The target is an Imm1 family immunity protein from Actinomyces: MTERKDADMSAKHTVSWDDESGGHDSTESVDTIDLLIRKLNGLSRNCVMIFDDPQTIGVGGGENGKVIVYRTEDGATFYNLIGDQKADGTTELFACGQPGEFPDRTIVDIGIAALAVREFLSGKPSSFVWEMDE

The starting binder is a nanobody: QVQLVESGGGLVQAGGSLRLSCAASGFITFILRVAWFRRAPGKEREFVAAIFWSVDRTFYTDSVKGRFTISRDHAKNTVSLQMNSLRPEDTAVYYCAAGNMPGLRIEDYYYWGQGTRVTVSA

Computed backbone of the complex, before any changes:
Amino acid sequence: MTERKDADMSAKHTVSWDDESGGHDSTESVDTIDLLIRKLNGLSRNCVMIFDDPQTIGVGGGENGKVIVYRTEDGATFYNLIGDQKADGTTELFACGQPGEFPDRTIVDIGIAALAVREFLSGKPSSFVWEMDE
Amino acid sequence: QVQLVESGGGLVQAGGSLRLSCAASGFITFILRVAWFRRAPGKEREFVAAIFWSVDRTFYTDSVKGRFTISRDHAKNTVSLQMNSLRPEDTAVYYCAAGNMPGLRIEDYYYWGQGTRVTVSA
């Protein structure tokens, strides 16, 4: 299990992502995935989806450096990364090609999202709060 | 923008089969999930079946398990619903829907086709 952190220099994942030229599917290292997340801008770059079977992890948004992060292994049960647990409003984000209204408590800074995704892909126990949606 | 077009509906006798197809086009890169919903006369739309766009993971409502099979054709960007052992209560307009974000509720599917009618006669 400890090899997974050093092995992710060579570990690759199927990723769907976007930029100014449209949408892309590719196989990328964890370091490249981290860069893709950090480039999100809520416009031409508004989604990174990582397929780490059985998990799908999505990072959506980027306007003003704000994103949501979800994960699911069955498409029915979703977990959302939680930022400010005390926040009780909602904010509209453009994410993954569509507008969405999200609880403020699930909206995090891009830097936090990138760290949480890297940690998750490493297989380590999570140091972030994830909460089942619904 | 994603566009979804259903086809394959029609009239069939009870016990028969139909295969529905949903063609996806446009900006489909972020489709997480494609689902079939149906609306029977006088009823609200209900979930029928779903498939993850990128992996072969499927979900069915209980009343269709063992009779309906949802599948995906990667090369054609289509999702199909094979409906076997059809019953009169399967009569409905069937809708293809896609969502790019988490959630299984009907409101979590942002993109919708116009529907294809299935009529199962006794």

The site spans the target's strands, including M49, F51 and Y70, and its loops around D74 and C96. Numbering is sequential along each chain, not an antibody scheme, and every substitution is in the binder. All structures and binding outcomes are computed predictions, not measurements. Each round is compared with the baseline, the best design so far.

Binder T29 touches target G23, binder F52 meets target T72 and G75, and binder M101 nestles among target I68, Y70, A95, C96, Q98 and F102. Does a variant with T to L at position 29, F to S at position 52 and M to G at position 101 at least match the baseline? No, it is predicted to fall short, with no reliable pose. Emptying that largely hydrophobic pocket is a plausible cause, though no substitution is isolated.

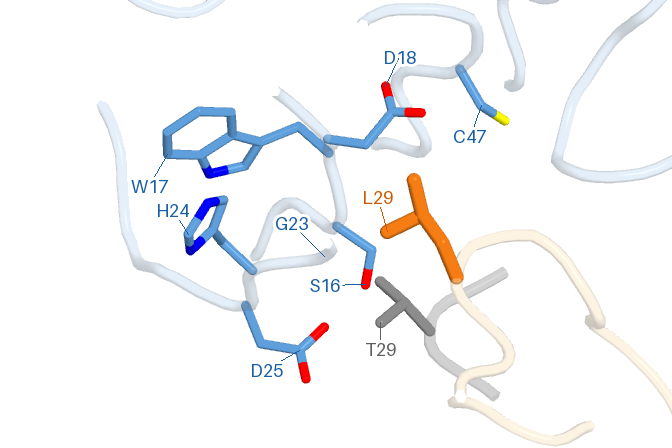
T to L at position 29, overlaid on the earlier pose near target G23, with the old side chain gray, the new orange and the target blue. Only one of the repeated predictions is pictured each time, with dashes for its possible hydrogen bonds; the text goes by what most predictions agree on, which may be fewer bonds.

Does F to T at position 52, removing the CDR2 ring that lies against target T72 and G75, strengthen, weaken or preserve binding? It strengthens predicted binding greatly and becomes the baseline. The threonine hydrogen-bonds to the backbone of target D74, while binder R57 gains a salt bridge to the same aspartate. Losing the rigid ring probably lets CDR2 settle against this loop.

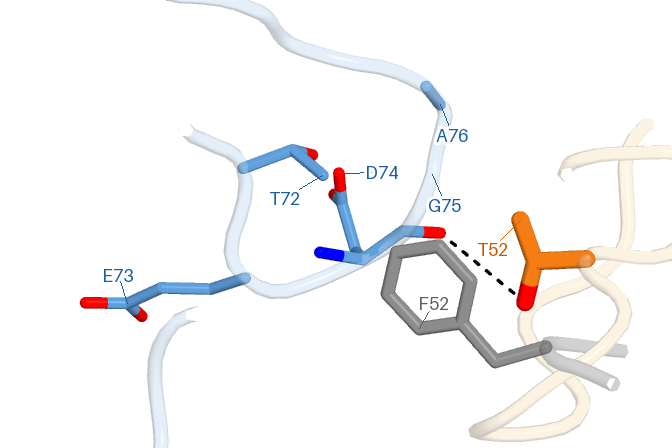
F to T at position 52, beside target T72 to A76.

In CDR3, L104 touches target A76, Y110 rests on target Q98 and P99, and Y111 hydrogen-bonds to target G97's backbone. Is binding better or worse with L to V at position 104, Y to T at position 110 and Y to N at position 111? Worse, as modelled. Valine keeps its contact and threonine bonds to target Q98, but the P99 contact and G97 bond disappear. Binder N100 also loses contacts, suggesting a looser CDR3.

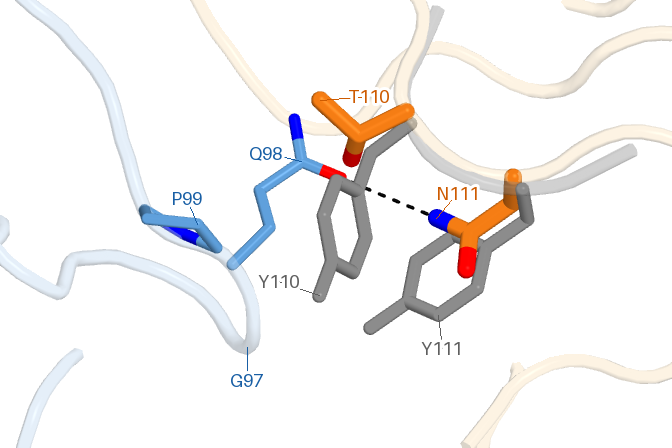
Y to T at position 110 and Y to N at position 111, near target G97 to P99.

R33 in CDR1 hydrogen-bonds to target G75's backbone. Does R to T at position 33 weaken or strengthen the grip? The predicted grip is far weaker, and no dependable pose emerges. Threonine is probably too short to reach that backbone.

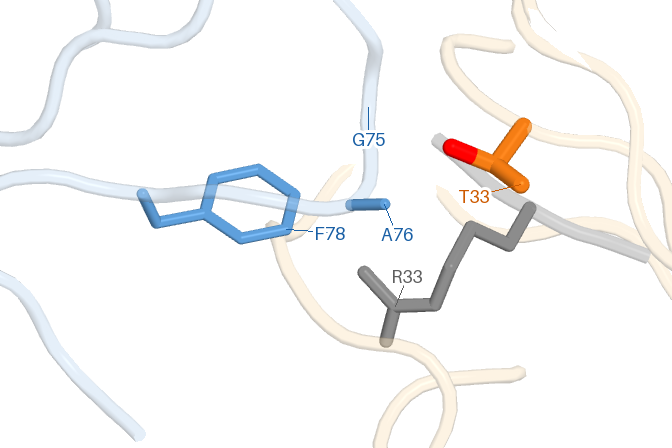
R to T at position 33, near target G75, A76 and F78.

Binder L32 and P102 both lean on target Y70 and F78, while binder R33 holds target G75. Is affinity lost with L to W at position 32, R to T at position 33 and P to F at position 102? Yes, predicted affinity falls sharply, and the placement is uncertain. The position 33 substitution is damaging alone, so any crowding by the new rings remains conjecture.

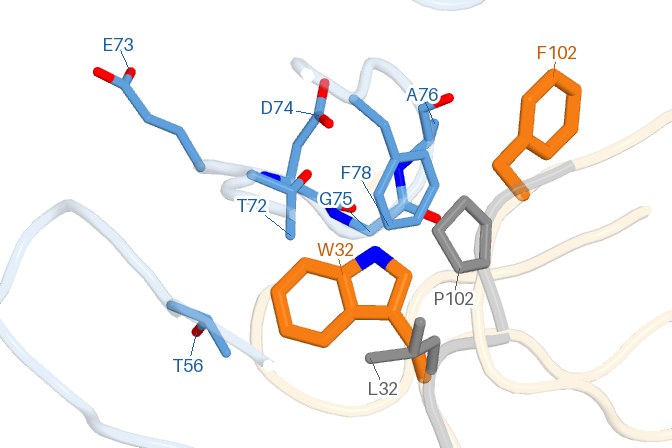
L to W at position 32 and P to F at position 102, overlaid on the earlier pose near target F78.

Binder F27 touches target G23, and binder N100 hydrogen-bonds to target C96 and Q98. Is F to G at position 27 with N to H at position 100 deleterious? Yes, severely so in the prediction, which offers no trustworthy pose. Lost packing or disturbed hydrogen bonds could each be responsible.

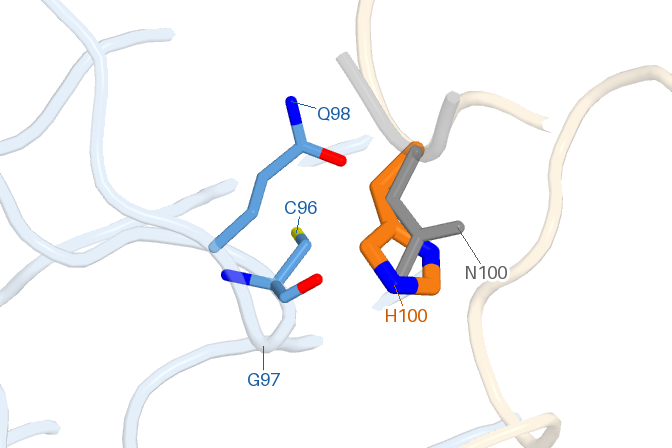
N to H at position 100, beside target C96 to Q98.

Can P to M at position 102, replacing the CDR3 proline against target Y70 and F78, keep up with the baseline? No, it is predicted to fall far short. Methionine finds no stable partner, the binder shifts, and CDR2 loses contacts with target D74. Proline's compact ring may both fit the aromatic surface and shape CDR3.

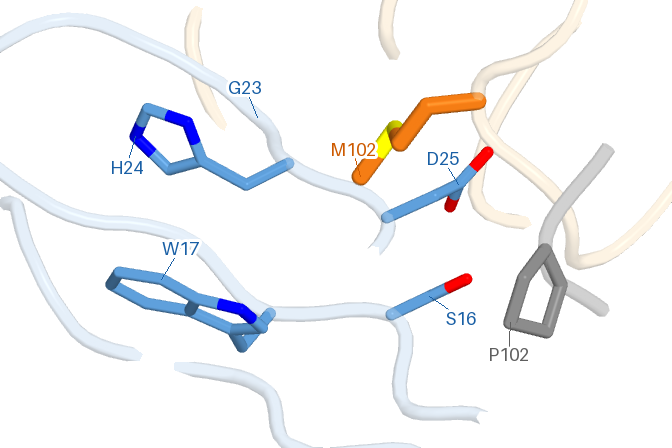
P to M at position 102, with the old binder overlaid on the new pose near target W17 and H24.

Binder V55 touches target D74, and binder Y110 covers target Q98 and P99. What is the best estimate for V to Y at position 55 with Y to T at position 110? Predicted binding is roughly preserved, and the baseline stays. The new tyrosine bonds to the backbone of target D52, D53 and Q55, and threonine to target Q98. Losses, including binder T52's hydrogen bond, may offset these gains.

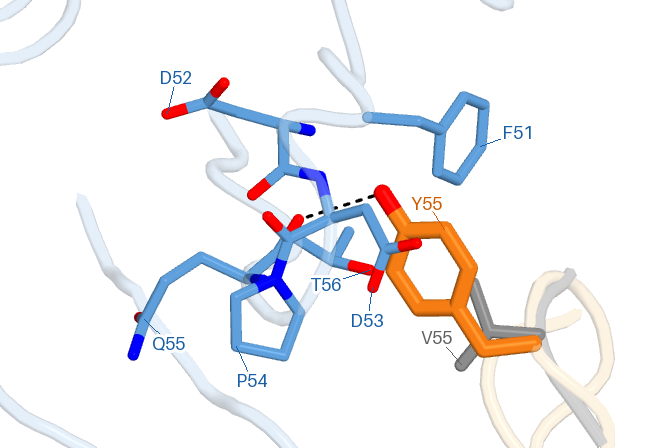
V to Y at position 55, with the old binder overlaid on the new pose near target F51 to T56.

Binder F30 sits among target S16, W17, D18, C47, M49 and C96, and binder R33 bonds to target G75. Is binding better or worse with F to H at position 30 and R to E at position 33? Predicted binding is much worse, with no settled pose. Histidine may pack less well, and glutamate cannot donate arginine's hydrogen bond, but their effects are inseparable here.

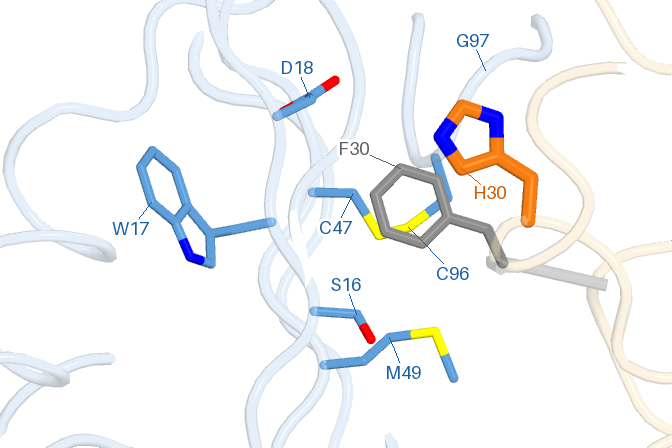
F to H at position 30, overlaid on the earlier pose near target W17, C47 and M49.

Binder T52 lies against target D74 and G75, bonding to the former's backbone. Does T to R at position 52 tighten or loosen the grip? The modelled grip loosens greatly, leaving the pose unresolved. Despite the nearby acidic residues, a bulky charged group may be hard to accommodate here.

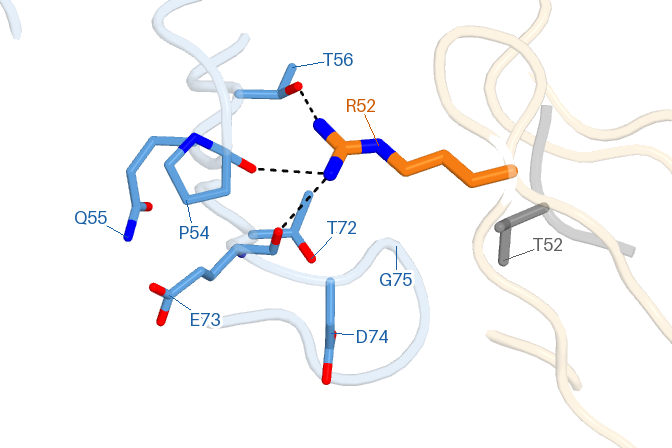
T to R at position 52, near target T72 to G75.

Binder R57 forms a salt bridge with target D74. Does R to H at position 57 cost affinity? Yes, a large loss is predicted, without a credible pose. Histidine, shorter and mostly neutral, probably cannot maintain the bridge.

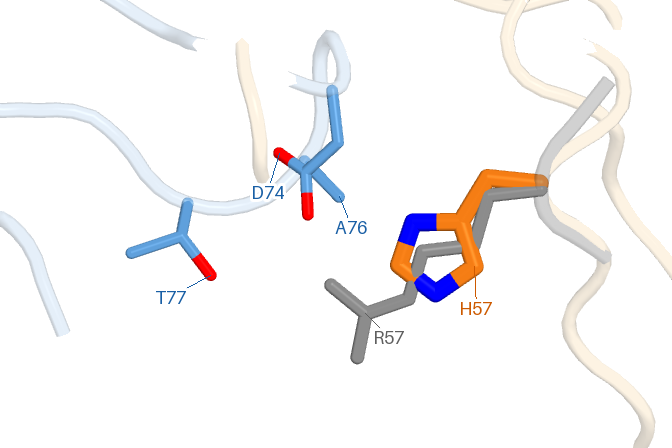
R to H at position 57, overlaid on the earlier pose near target D74, A76 and T77.

Binder R57 pairs with target D74, binder D108 grazes target Q98, and binder Y110 covers target Q98 and P99. Is it harmful to combine R to K at position 57, D to I at position 108 and Y to E at position 110? Yes, very harmful to predicted binding. Lysine and glutamate only brush the target, and isoleucine makes no lasting contact. The salt bridge vanishes, so positive charge alone may not suffice, although lost aromatic packing could also explain the drop.

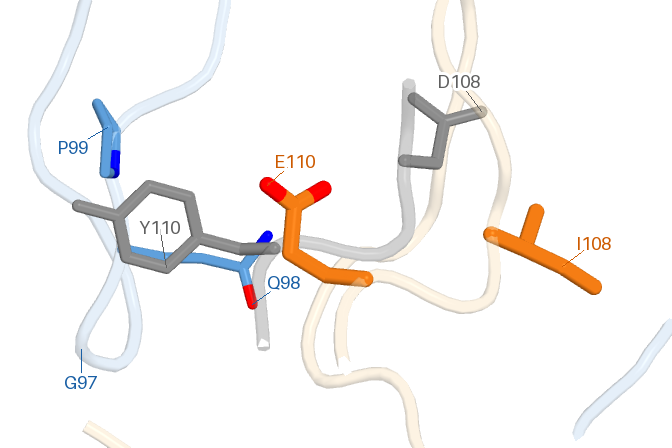
Y to E at position 110 and D to I at position 108, near target G97 to P99.

Does F to Y at position 30, in the target patch around W17, C47 and M49, meet the baseline's standard? Yes, predicted binding is about equal, and the baseline is retained. Tyrosine keeps most of the packing and adds hydrogen bonds to target D18 and C47. These may merely repay the cost of removing water from its hydroxyl.

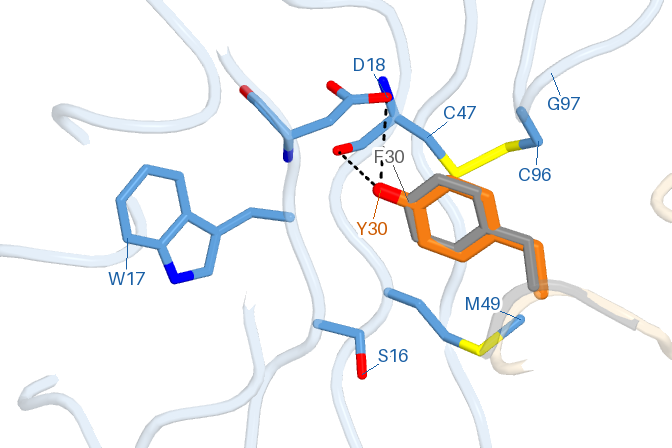
F to Y at position 30, near target D18, C47 and M49.

Binder S54 has no consistent partner, binder N100 bonds to target C96 and Q98, and binder Y110 rests on target Q98 and P99. How does binding respond to S to R at position 54, N to Q at position 100 and Y to W at position 110? It is predicted to strengthen greatly, and all three enter the baseline. Arginine lies on target F51 and forms a salt bridge with target D53, glutamine keeps the hydrogen bonds, and tryptophan keeps the packing. The new bridge is a likely contributor, though none is tested alone. Binder T52 meanwhile loses its hold on target D74.

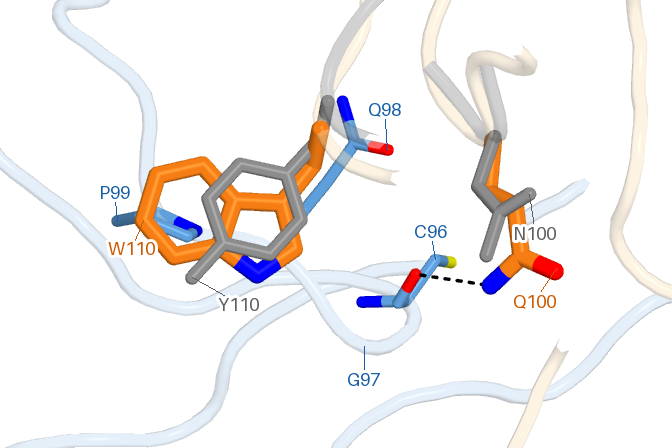
N to Q at position 100 and Y to W at position 110, beside target C96 to P99.

Binder T52 now touches target A76, and binder L104 skims target E134. Is binding better or worse with T to M at position 52 and L to R at position 104? Better, by prediction, and both are carried forward. Methionine keeps the contact with target A76, while arginine settles against target E134. Complementary charge may help, although no salt bridge appears there and either substitution could be responsible.

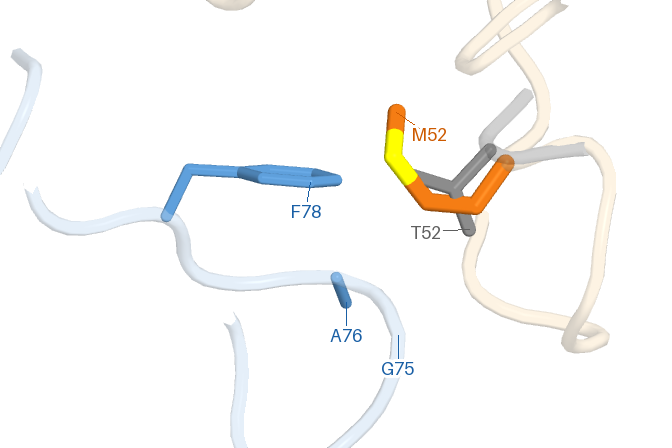
T to M at position 52, near target G75, A76 and F78.

Binder Q100 bonds to target C96 and Q98, binder R105 grazes target E101, and binder W110 covers target Q98 and P99. What happens to the grip with Q to N at position 100, R to G at position 105 and W to A at position 110? It is predicted to weaken, so the baseline stands. Asparagine keeps the bonds, glycine has no steady partner, and alanine misses target P99. Losing the broad ring is one plausible cause, and a floppier CDR3 another.

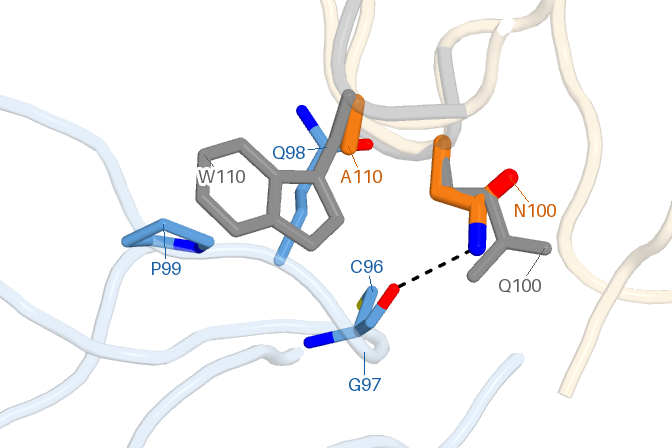
Q to N at position 100 and W to A at position 110, beside target C96 to P99.

The best design overall carries M52, R54, Q100, R104 and W110, and is predicted to bind far better than the start, with a confidently modelled interface: QVQLVESGGGLVQAGGSLRLSCAASGFITFILRVAWFRRAPGKEREFVAAIMWRVDRTFYTDSVKGRFTISRDHAKNTVSLQMNSLRPEDTAVYYCAAGQMPGRRIEDYWYWGQGTRVTVSA

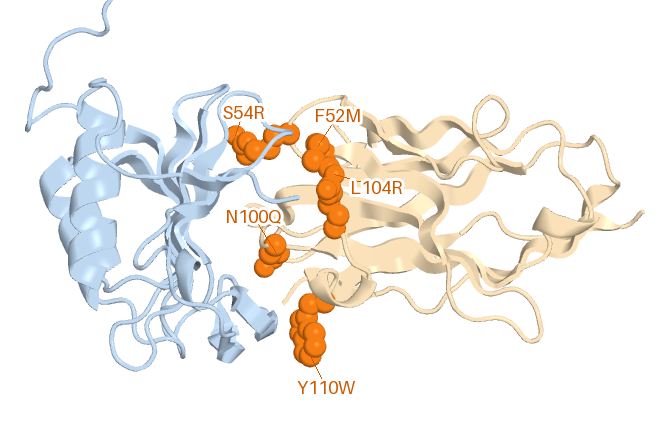
The final complex, with the target pale blue, the binder pale orange and side chains differing from the start as orange spheres.

The predictions favor a hydrophobic core: binder F30 or Y30 against target C47 and M49, binder M101 in the pocket by target I68 and F102, and binder L32 and P102 against target Y70 and F78. Around it, they favor arginines at binder positions 54, 57 and 104, facing target D53, D74 and E134. Target C96 to P99 appears to suit an amide at binder position 100 and aromatic rings at 110 and 111. Position 52 accepts threonine or, in the final combination, methionine.

Many of these preferences rest on combined substitutions. The clearest things to avoid in the binder, each compared singly, are phenylalanine or arginine at 52, histidine at 57, methionine at 102 and threonine at 33, even though binder R33 shows no steady target contact in the final model.